Q: What surface of the target does the binder cover?

A: A short helix, the loop after it and a small patch near the N-terminus of a polymerase nucleotidyl transferase domain-containing protein. All structures and outcomes here are computed predictions, not laboratory measurements.

Q: The target sequence is: MSKPEHPTLLAPGFHNFTFSDMPNAFVTPFAFSHRRPMLLAGLKKFLDELTALAIRGDVWFDGSFVTEKIDPDDIDLVVVLDADSVSALTDQQQLSVQQLFDNPSSKAKYNCDVYCVLSTDVVWVSYWRGWFGFKRDGRTPKGIGCISL

The starting binder, a 71-residue minibinder and our first reference, is: MNELEKIRKSKEYKEVEEEYKKMTPEEKKIVEAYIKAPDPKFAELEALMDRRFKNPKARKLIFAIVAEALK

Folding the sequences together gives this model.
Amino acid sequence: MSKPEHPTLLAPGFHNFTFSDMPNAFVTPFAFSHRRPMLLAGLKKFLDELTALAIRGDVWFDGSFVTEKIDPDDIDLVVVLDADSVSALTDQQQLSVQQLFDNPSSKAKYNCDVYCVLSTDVVWVSYWRGWFGFKRDGRTPKGIGCISL
Amino acid sequence: MNELEKIRKSKEYKEVEEEYKKMTPEEKKIVEAYIKAPDPKFAELEALMDRRFKNPKARKLIFAIVAEALK
Repeated sequence: MSKPEHPTLLAPGFHNFTFSDMPNAFVTPFAFSHRRPMLLAGLKKFLDELTALAIRGDVWFDGSFVTEKIDPDDIDLVVVLDADSVSALTDQQQLSVQQLFDNPSSKAKYNCDVYCVLSTDVVWVSYWRGWFGFKRDGRTPKGIGCISL
Repeated sequence: MNELEKIRKSKEYKEVEEEYKKMTPEEKKIVEAYIKAPDPKFAELEALMDRRFKNPKARKLIFAIVAEALK
């Protein structure tokens, strides 16, 4: 068997959070976690970069961070981008966006395993909803965390 | 775009595409309801996944296939 799959913290469906909700939901209950404070700090930096670029959309978060696992390795993200906010970017901002959504770079810098889609790409959005919305068995539903930008 | 095209060429995607062709209109509506609803009914979807799709990774691909068909 590969890595164990820990119990999820979120009932099936979408769960809306503000960032200020996150410490009490995902850090405070894990008093002995070495990684969760660091992971949340990385997520804040990533979200601040998006906000600084005035990017609108929804950030879905998932993976072992939203489970009972004491020390997850990273936070899995899908950024569902508002197309209008992306189309307004300058050339310099486009370079910043390319780096933010370069998966190896964001994993190294922010401990975030990042994927992005345009909200208008309903096929790709549906793909990620299926991926985040079910356990490894592909059958058992699980919850998806969501932060609005 | 290119990554989704690679997924469409995979063996798993083709398997789910073939199973989609065999699904009844009622079964297709179960998946459509999940795609369209923020708070879907999961019991029928779980039963469908267990009945139709044996490969766990392949099961999740049905959502993209149905969304494509709805375009």

Binder F42, in helix 4, rests on target P12 and P141, while D50 forms a salt bridge with target R139. Do F42S and D50N leave predicted affinity intact?

A: No, predicted affinity drops. N50 still hydrogen-bonds to R139, but S42 has no steady contact. Losing the ring against the prolines is a plausible cause, though the substitutions are not separated.

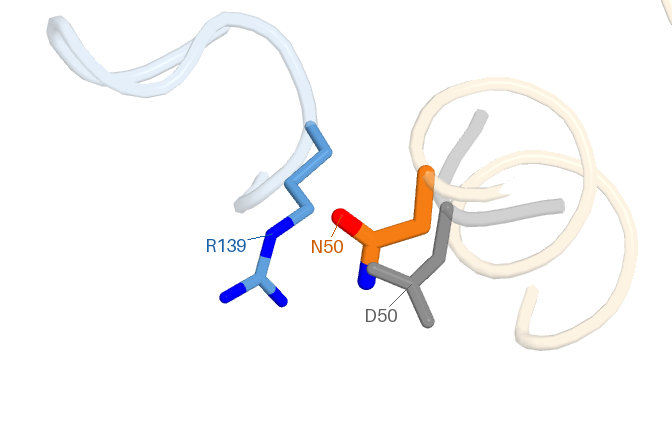
D50N beside target R139, with the old side chain gray, the new one orange and target residues blue. Throughout, dashed lines are the polar contacts of just the one model drawn; some don't hold up in repeat predictions, and the text doesn't count them.

Q: I7, in helix 1, touches target W124 and Y127. Y34, in helix 3, hydrogen-bonds with target R129 and lies against it and F134. Do I7F and Y34F undermine what the reference does well?

A: Yes, severely, in the prediction. F7 keeps the same partners, but F34 retains only F134. The missing hydroxyl, which bonded to the R129 backbone, may be the reason.

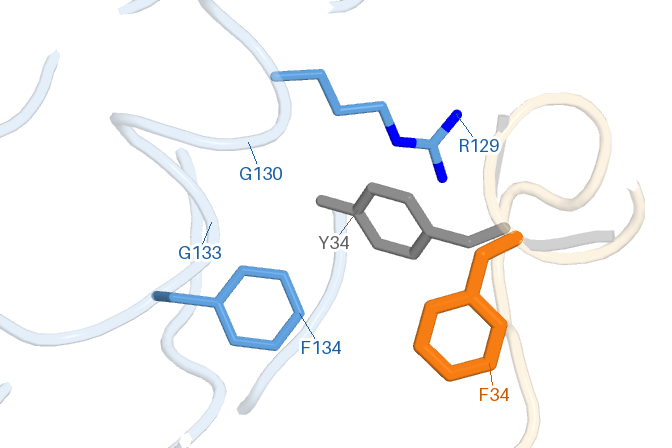
Y34F with target R129, G130, G133 and F134.

Q: The backbone of I35, in helix 3, bonds to target R129; K57, in helix 5, has no steady contact. Would a mutant with I35W and K57E outcompete the reference?

A: No, it is predicted to lose. W35 keeps that bond and adds one to target S126, and E57 grazes W131. However, binder Y34 loses its packing on R129 and its bond to that backbone, perhaps displaced by the bulky tryptophan.

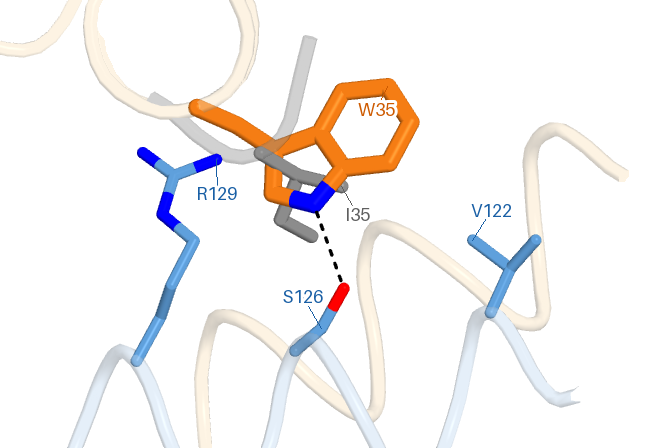
I35W with target V122, S126 and R129.

Q: E46, in helix 4, touches target R139 and P141; A64, in helix 5, touches Y127. Do E46D and A64V weaken or strengthen the association?

A: They are predicted to weaken it greatly, leaving no reliable placement. Aspartate may be too short, or valine too bulky against Y127.

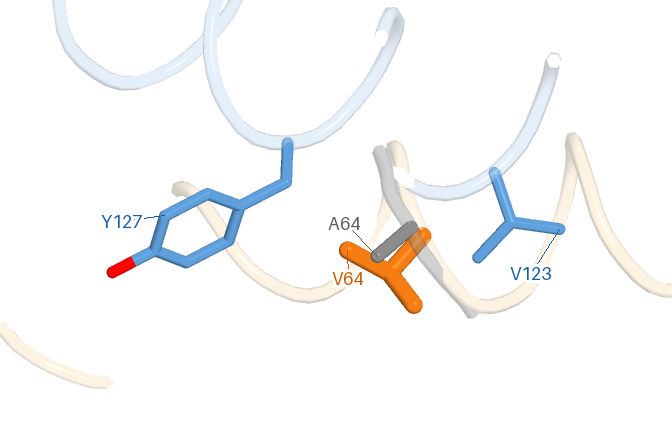
A64V with target V123 and Y127.

Q: N2, near the binder's tip, has no steady contact. R59, in helix 5, bonds to the backbone of target D137 and touches G138. Do N2S and R59Q preserve affinity?

A: Predicted affinity actually increases, and this mutant becomes the reference. S2 stays uninvolved, and Q59 keeps G138 but loses the bond. The contacts do not explain the gain.

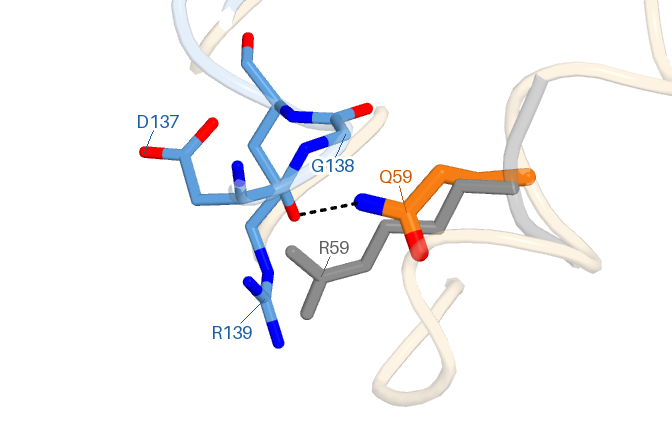
R59Q with target D137, G138 and R139.

Q: I35 now only brushes target S126 and R129, while A67, in helix 5, sits against V122 and V123. Do I35S and A67I undermine the reference?

A: Yes, heavily: the prediction finds no convincing complex. Isoleucine may crowd the valines, or serine may remove useful nonpolar bulk.

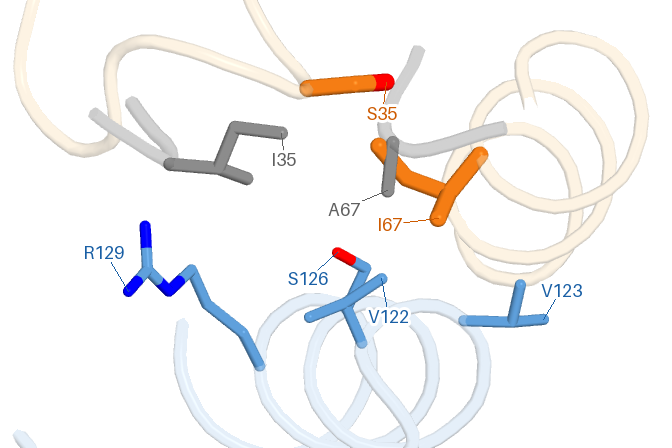
A67I and I35S with target V122, V123, S126 and R129.

Q: Y34 still engages target R129 and F134, and the binder's loop residue P40 grazes R129. Would Y34F with P40Q outcompete the reference?

A: No, it is expected to lose by a wide margin. F34 again keeps only F134, and Q40 has no steady contact. The repeat points toward the tyrosine hydroxyl, although Y34F never appears alone.

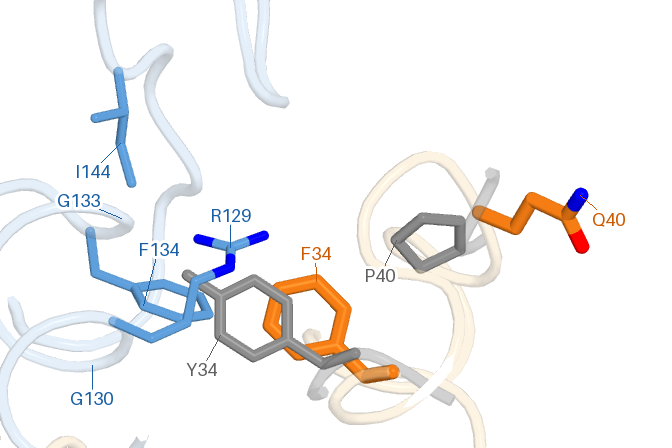
Y34F and P40Q with target R129, G130, G133, F134 and I144.

Q: L45, in helix 4, lies against target F134. Does L45F weaken or strengthen the association?

A: It weakens the predicted association sharply, and no dependable binding position emerges. This substitution alone is responsible; the space beside F134 probably fits leucine but not a rigid ring.

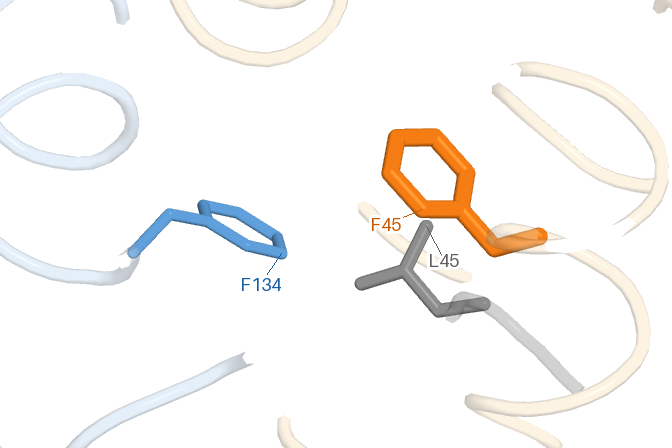
L45F with target F134.

Q: Back to A67, against target V122 and V123. Does A67H leave affinity intact?

A: No, predicted affinity falls steeply, with no trustworthy arrangement of the chains. The helices probably approach too closely here for a large side chain, which would also fit the isoleucine result.

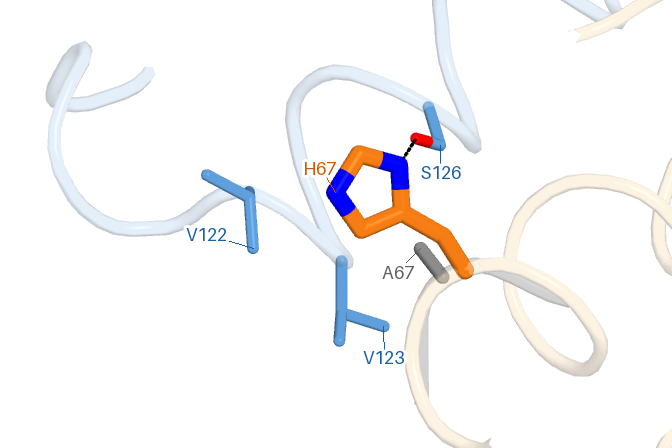
A67H with target V122, V123 and S126.

Q: F42 covers target P12, G13 and P141; K60, in helix 5, touches G130, W131 and G138. Do F42A and K60R undermine the reference?

A: Yes, in the prediction they do. A42 keeps only the prolines, while R60 trades G138 for F134 and bonds to the K135 backbone. Binder Y34 shifts toward the prolines, losing its packing on R129 and F134. Perhaps the F42 ring helps hold it in place.

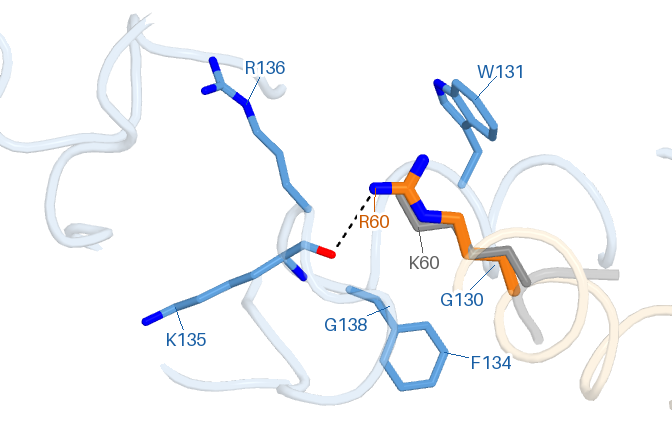
K60R with target G130, W131, F134, K135, R136 and G138.

Q: D50, in helix 4, still has its salt bridge with target R139. Would the D50S mutant outcompete the reference?

A: Yes, it is predicted to, and it becomes the reference. S50 hardly reaches R139, while binder Q59 gains target G130 and F134, and K60 moves from G138 to Y127. The salt bridge appears dispensable, and releasing it may let helix 5 settle differently.

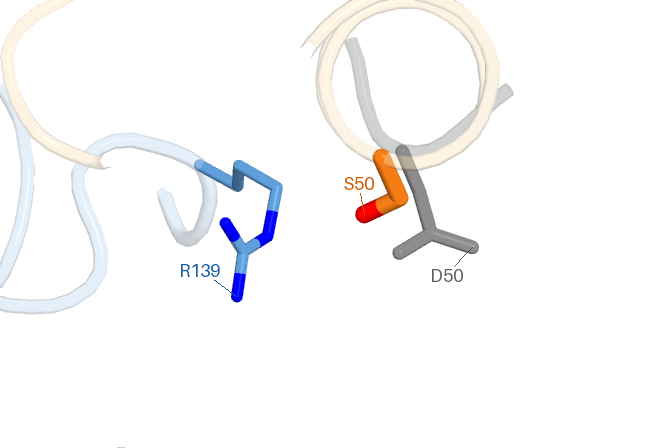
D50S with target R139.

Q: S50 skims target R139, and F63, in helix 5, rests on S126, G130 and F134. Do S50A and F63A weaken or strengthen the association?

A: They are predicted to weaken it drastically, with no credible docking. F63A is the likelier cause: glycine has no side chain, so G130 leaves a hollow that a ring can fill and alanine cannot.

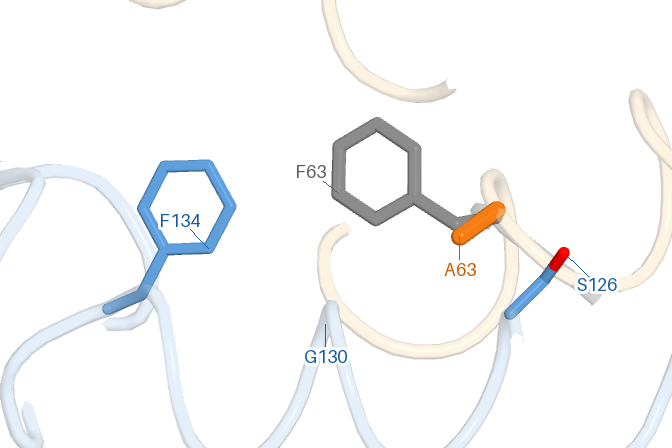
F63A with target S126, G130 and F134.

Q: F63 has those same partners, and E68, in helix 5, touches target V123. Do F63L and E68F preserve affinity?

A: No, predicted affinity plunges, and the binder's position is uncertain. Leucine may be a poor stand-in for the flat ring, though E68F could contribute.

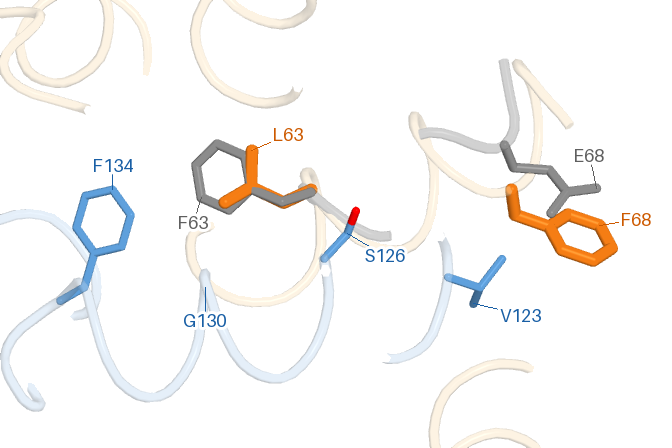
F63L and E68F with target V123, S126, G130 and F134.

Q: L4, in helix 1, touches target V123 and W124. E46 now hydrogen-bonds to T140 and lies against it and P141. Do L4I and E46W undermine the reference?

A: Yes, the predicted setback is large. I4 loses V123, and W46 keeps the packing but not the hydrogen bond. Either loss could matter.

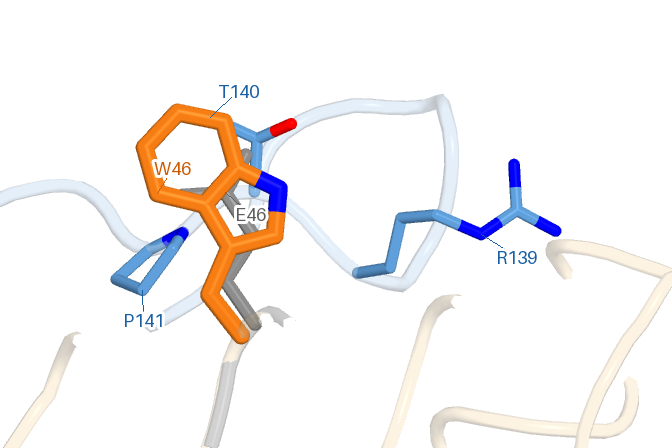
E46W with target R139, T140 and P141.

Q: Y34 holds target R129 and F134, while Q59 touches G130, F134 and G138. Would Y34E with Q59Y outcompete the reference?

A: No, it is expected to fall far behind. E34 keeps only the bond from its own backbone to R129, Y59 trades G130 for R139, and binder L45 loses F134. Glutamate probably cannot replace the tyrosine's packing, even beside an arginine, but Q59Y may share the cost.

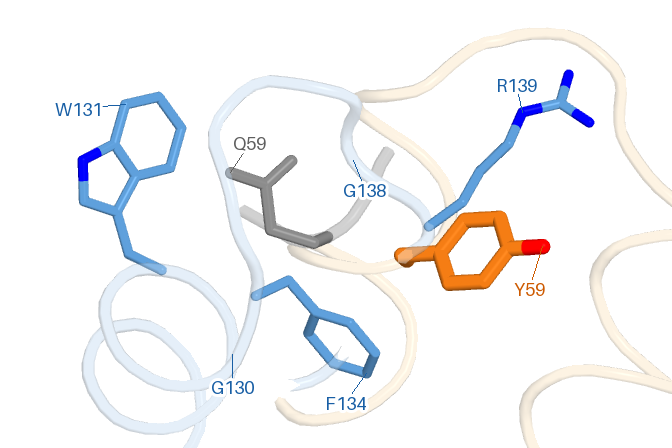
Q59Y with target G130, W131, F134, G138 and R139.

Q: L4 lies on target V123 and W124, and A67 on V123. Do L4M and A67G weaken or strengthen the association?

A: They strengthen the predicted association, and this mutant becomes the reference. M4 keeps both partners and reaches Y127, G67 only grazes V122, V123 and S126, and binder I35 gains contact with S126 and a backbone bond to R129. Methionine's reach, glycine's small size or both may improve the fit.

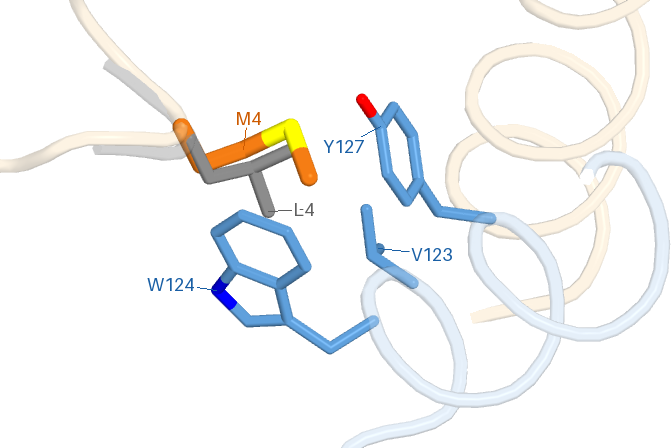
L4M with target V123, W124 and Y127.

Q: I35 now engages target S126 and R129, and L45 still meets F134. Do I35S and L45Q leave affinity intact?

A: No, predicted affinity drops steeply, without a reliable complex. Both replace nonpolar side chains with polar ones, which plausibly spoils the packing.

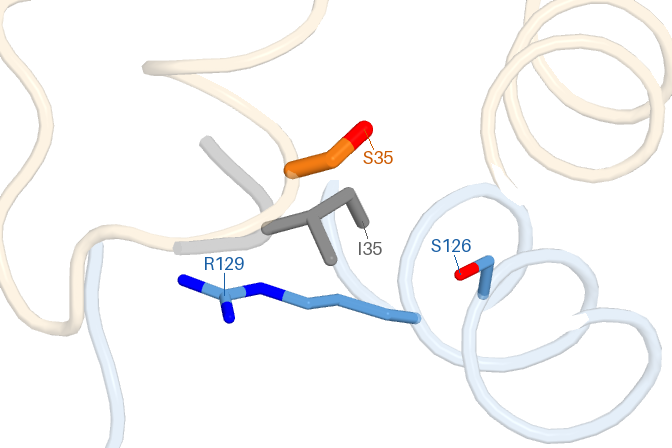
I35S with target S126 and R129.

Q: I7 touches target W124 and Y127, and L45 touches F134. Do I7L and L45F undermine the reference?

A: Yes, greatly, and the prediction cannot place the binder with confidence. L45F did the same alone, so this says little about I7L.

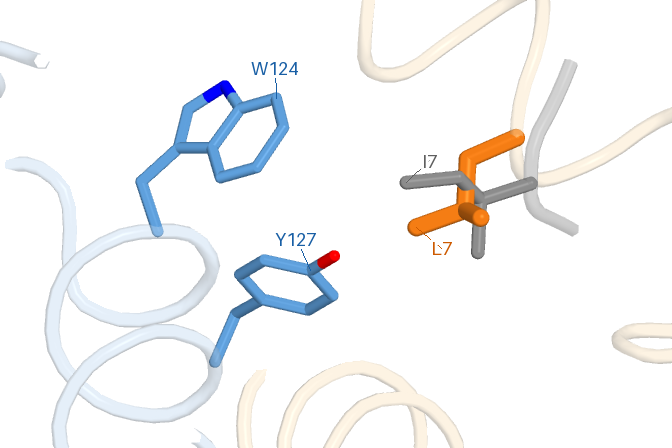
I7L with target W124 and Y127.

Q: Which design is best overall?

A: The one carrying N2S, L4M, D50S, R59Q and A67G. It is predicted to bind far better than the start, with a confidently modelled interface.

Its sequence is: MSEMEKIRKSKEYKEVEEEYKKMTPEEKKIVEAYIKAPDPKFAELEALMSRRFKNPKAQKLIFAIVGEALK

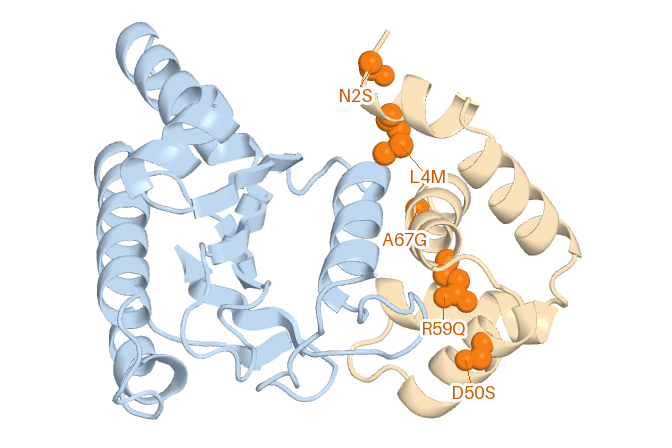
The final complex, with the target pale blue, the binder pale orange and side chains that differ from the start as orange spheres.

Q: What does this target want from a binder?

A: The predictions favor close, mostly nonpolar packing along its helix and around F134. On the binder, that means tyrosine at 34 to bond with target R129, leucine at 45 against F134, and phenylalanine at 63 over G130 and at 42 on P12 and P141. M4 and I7 cover target W124 and Y127, I35 meets S126, and E46 bonds to T140. Small residues are favored at 64 and 67, facing the target helix, and neutral polar ones, S50 and Q59, near its loop.

The predictions argue against bulk at 67, a ring at 45, polar replacements at 35 or 45, and giving up the aromatic residues at 34, 42 or 63. Only L45F, A67H and D50S are isolated, so the other preferences are less certain. The modelled interface does not need a salt bridge to R139, and an added hydrogen bond does not appear to make up for disturbed packing.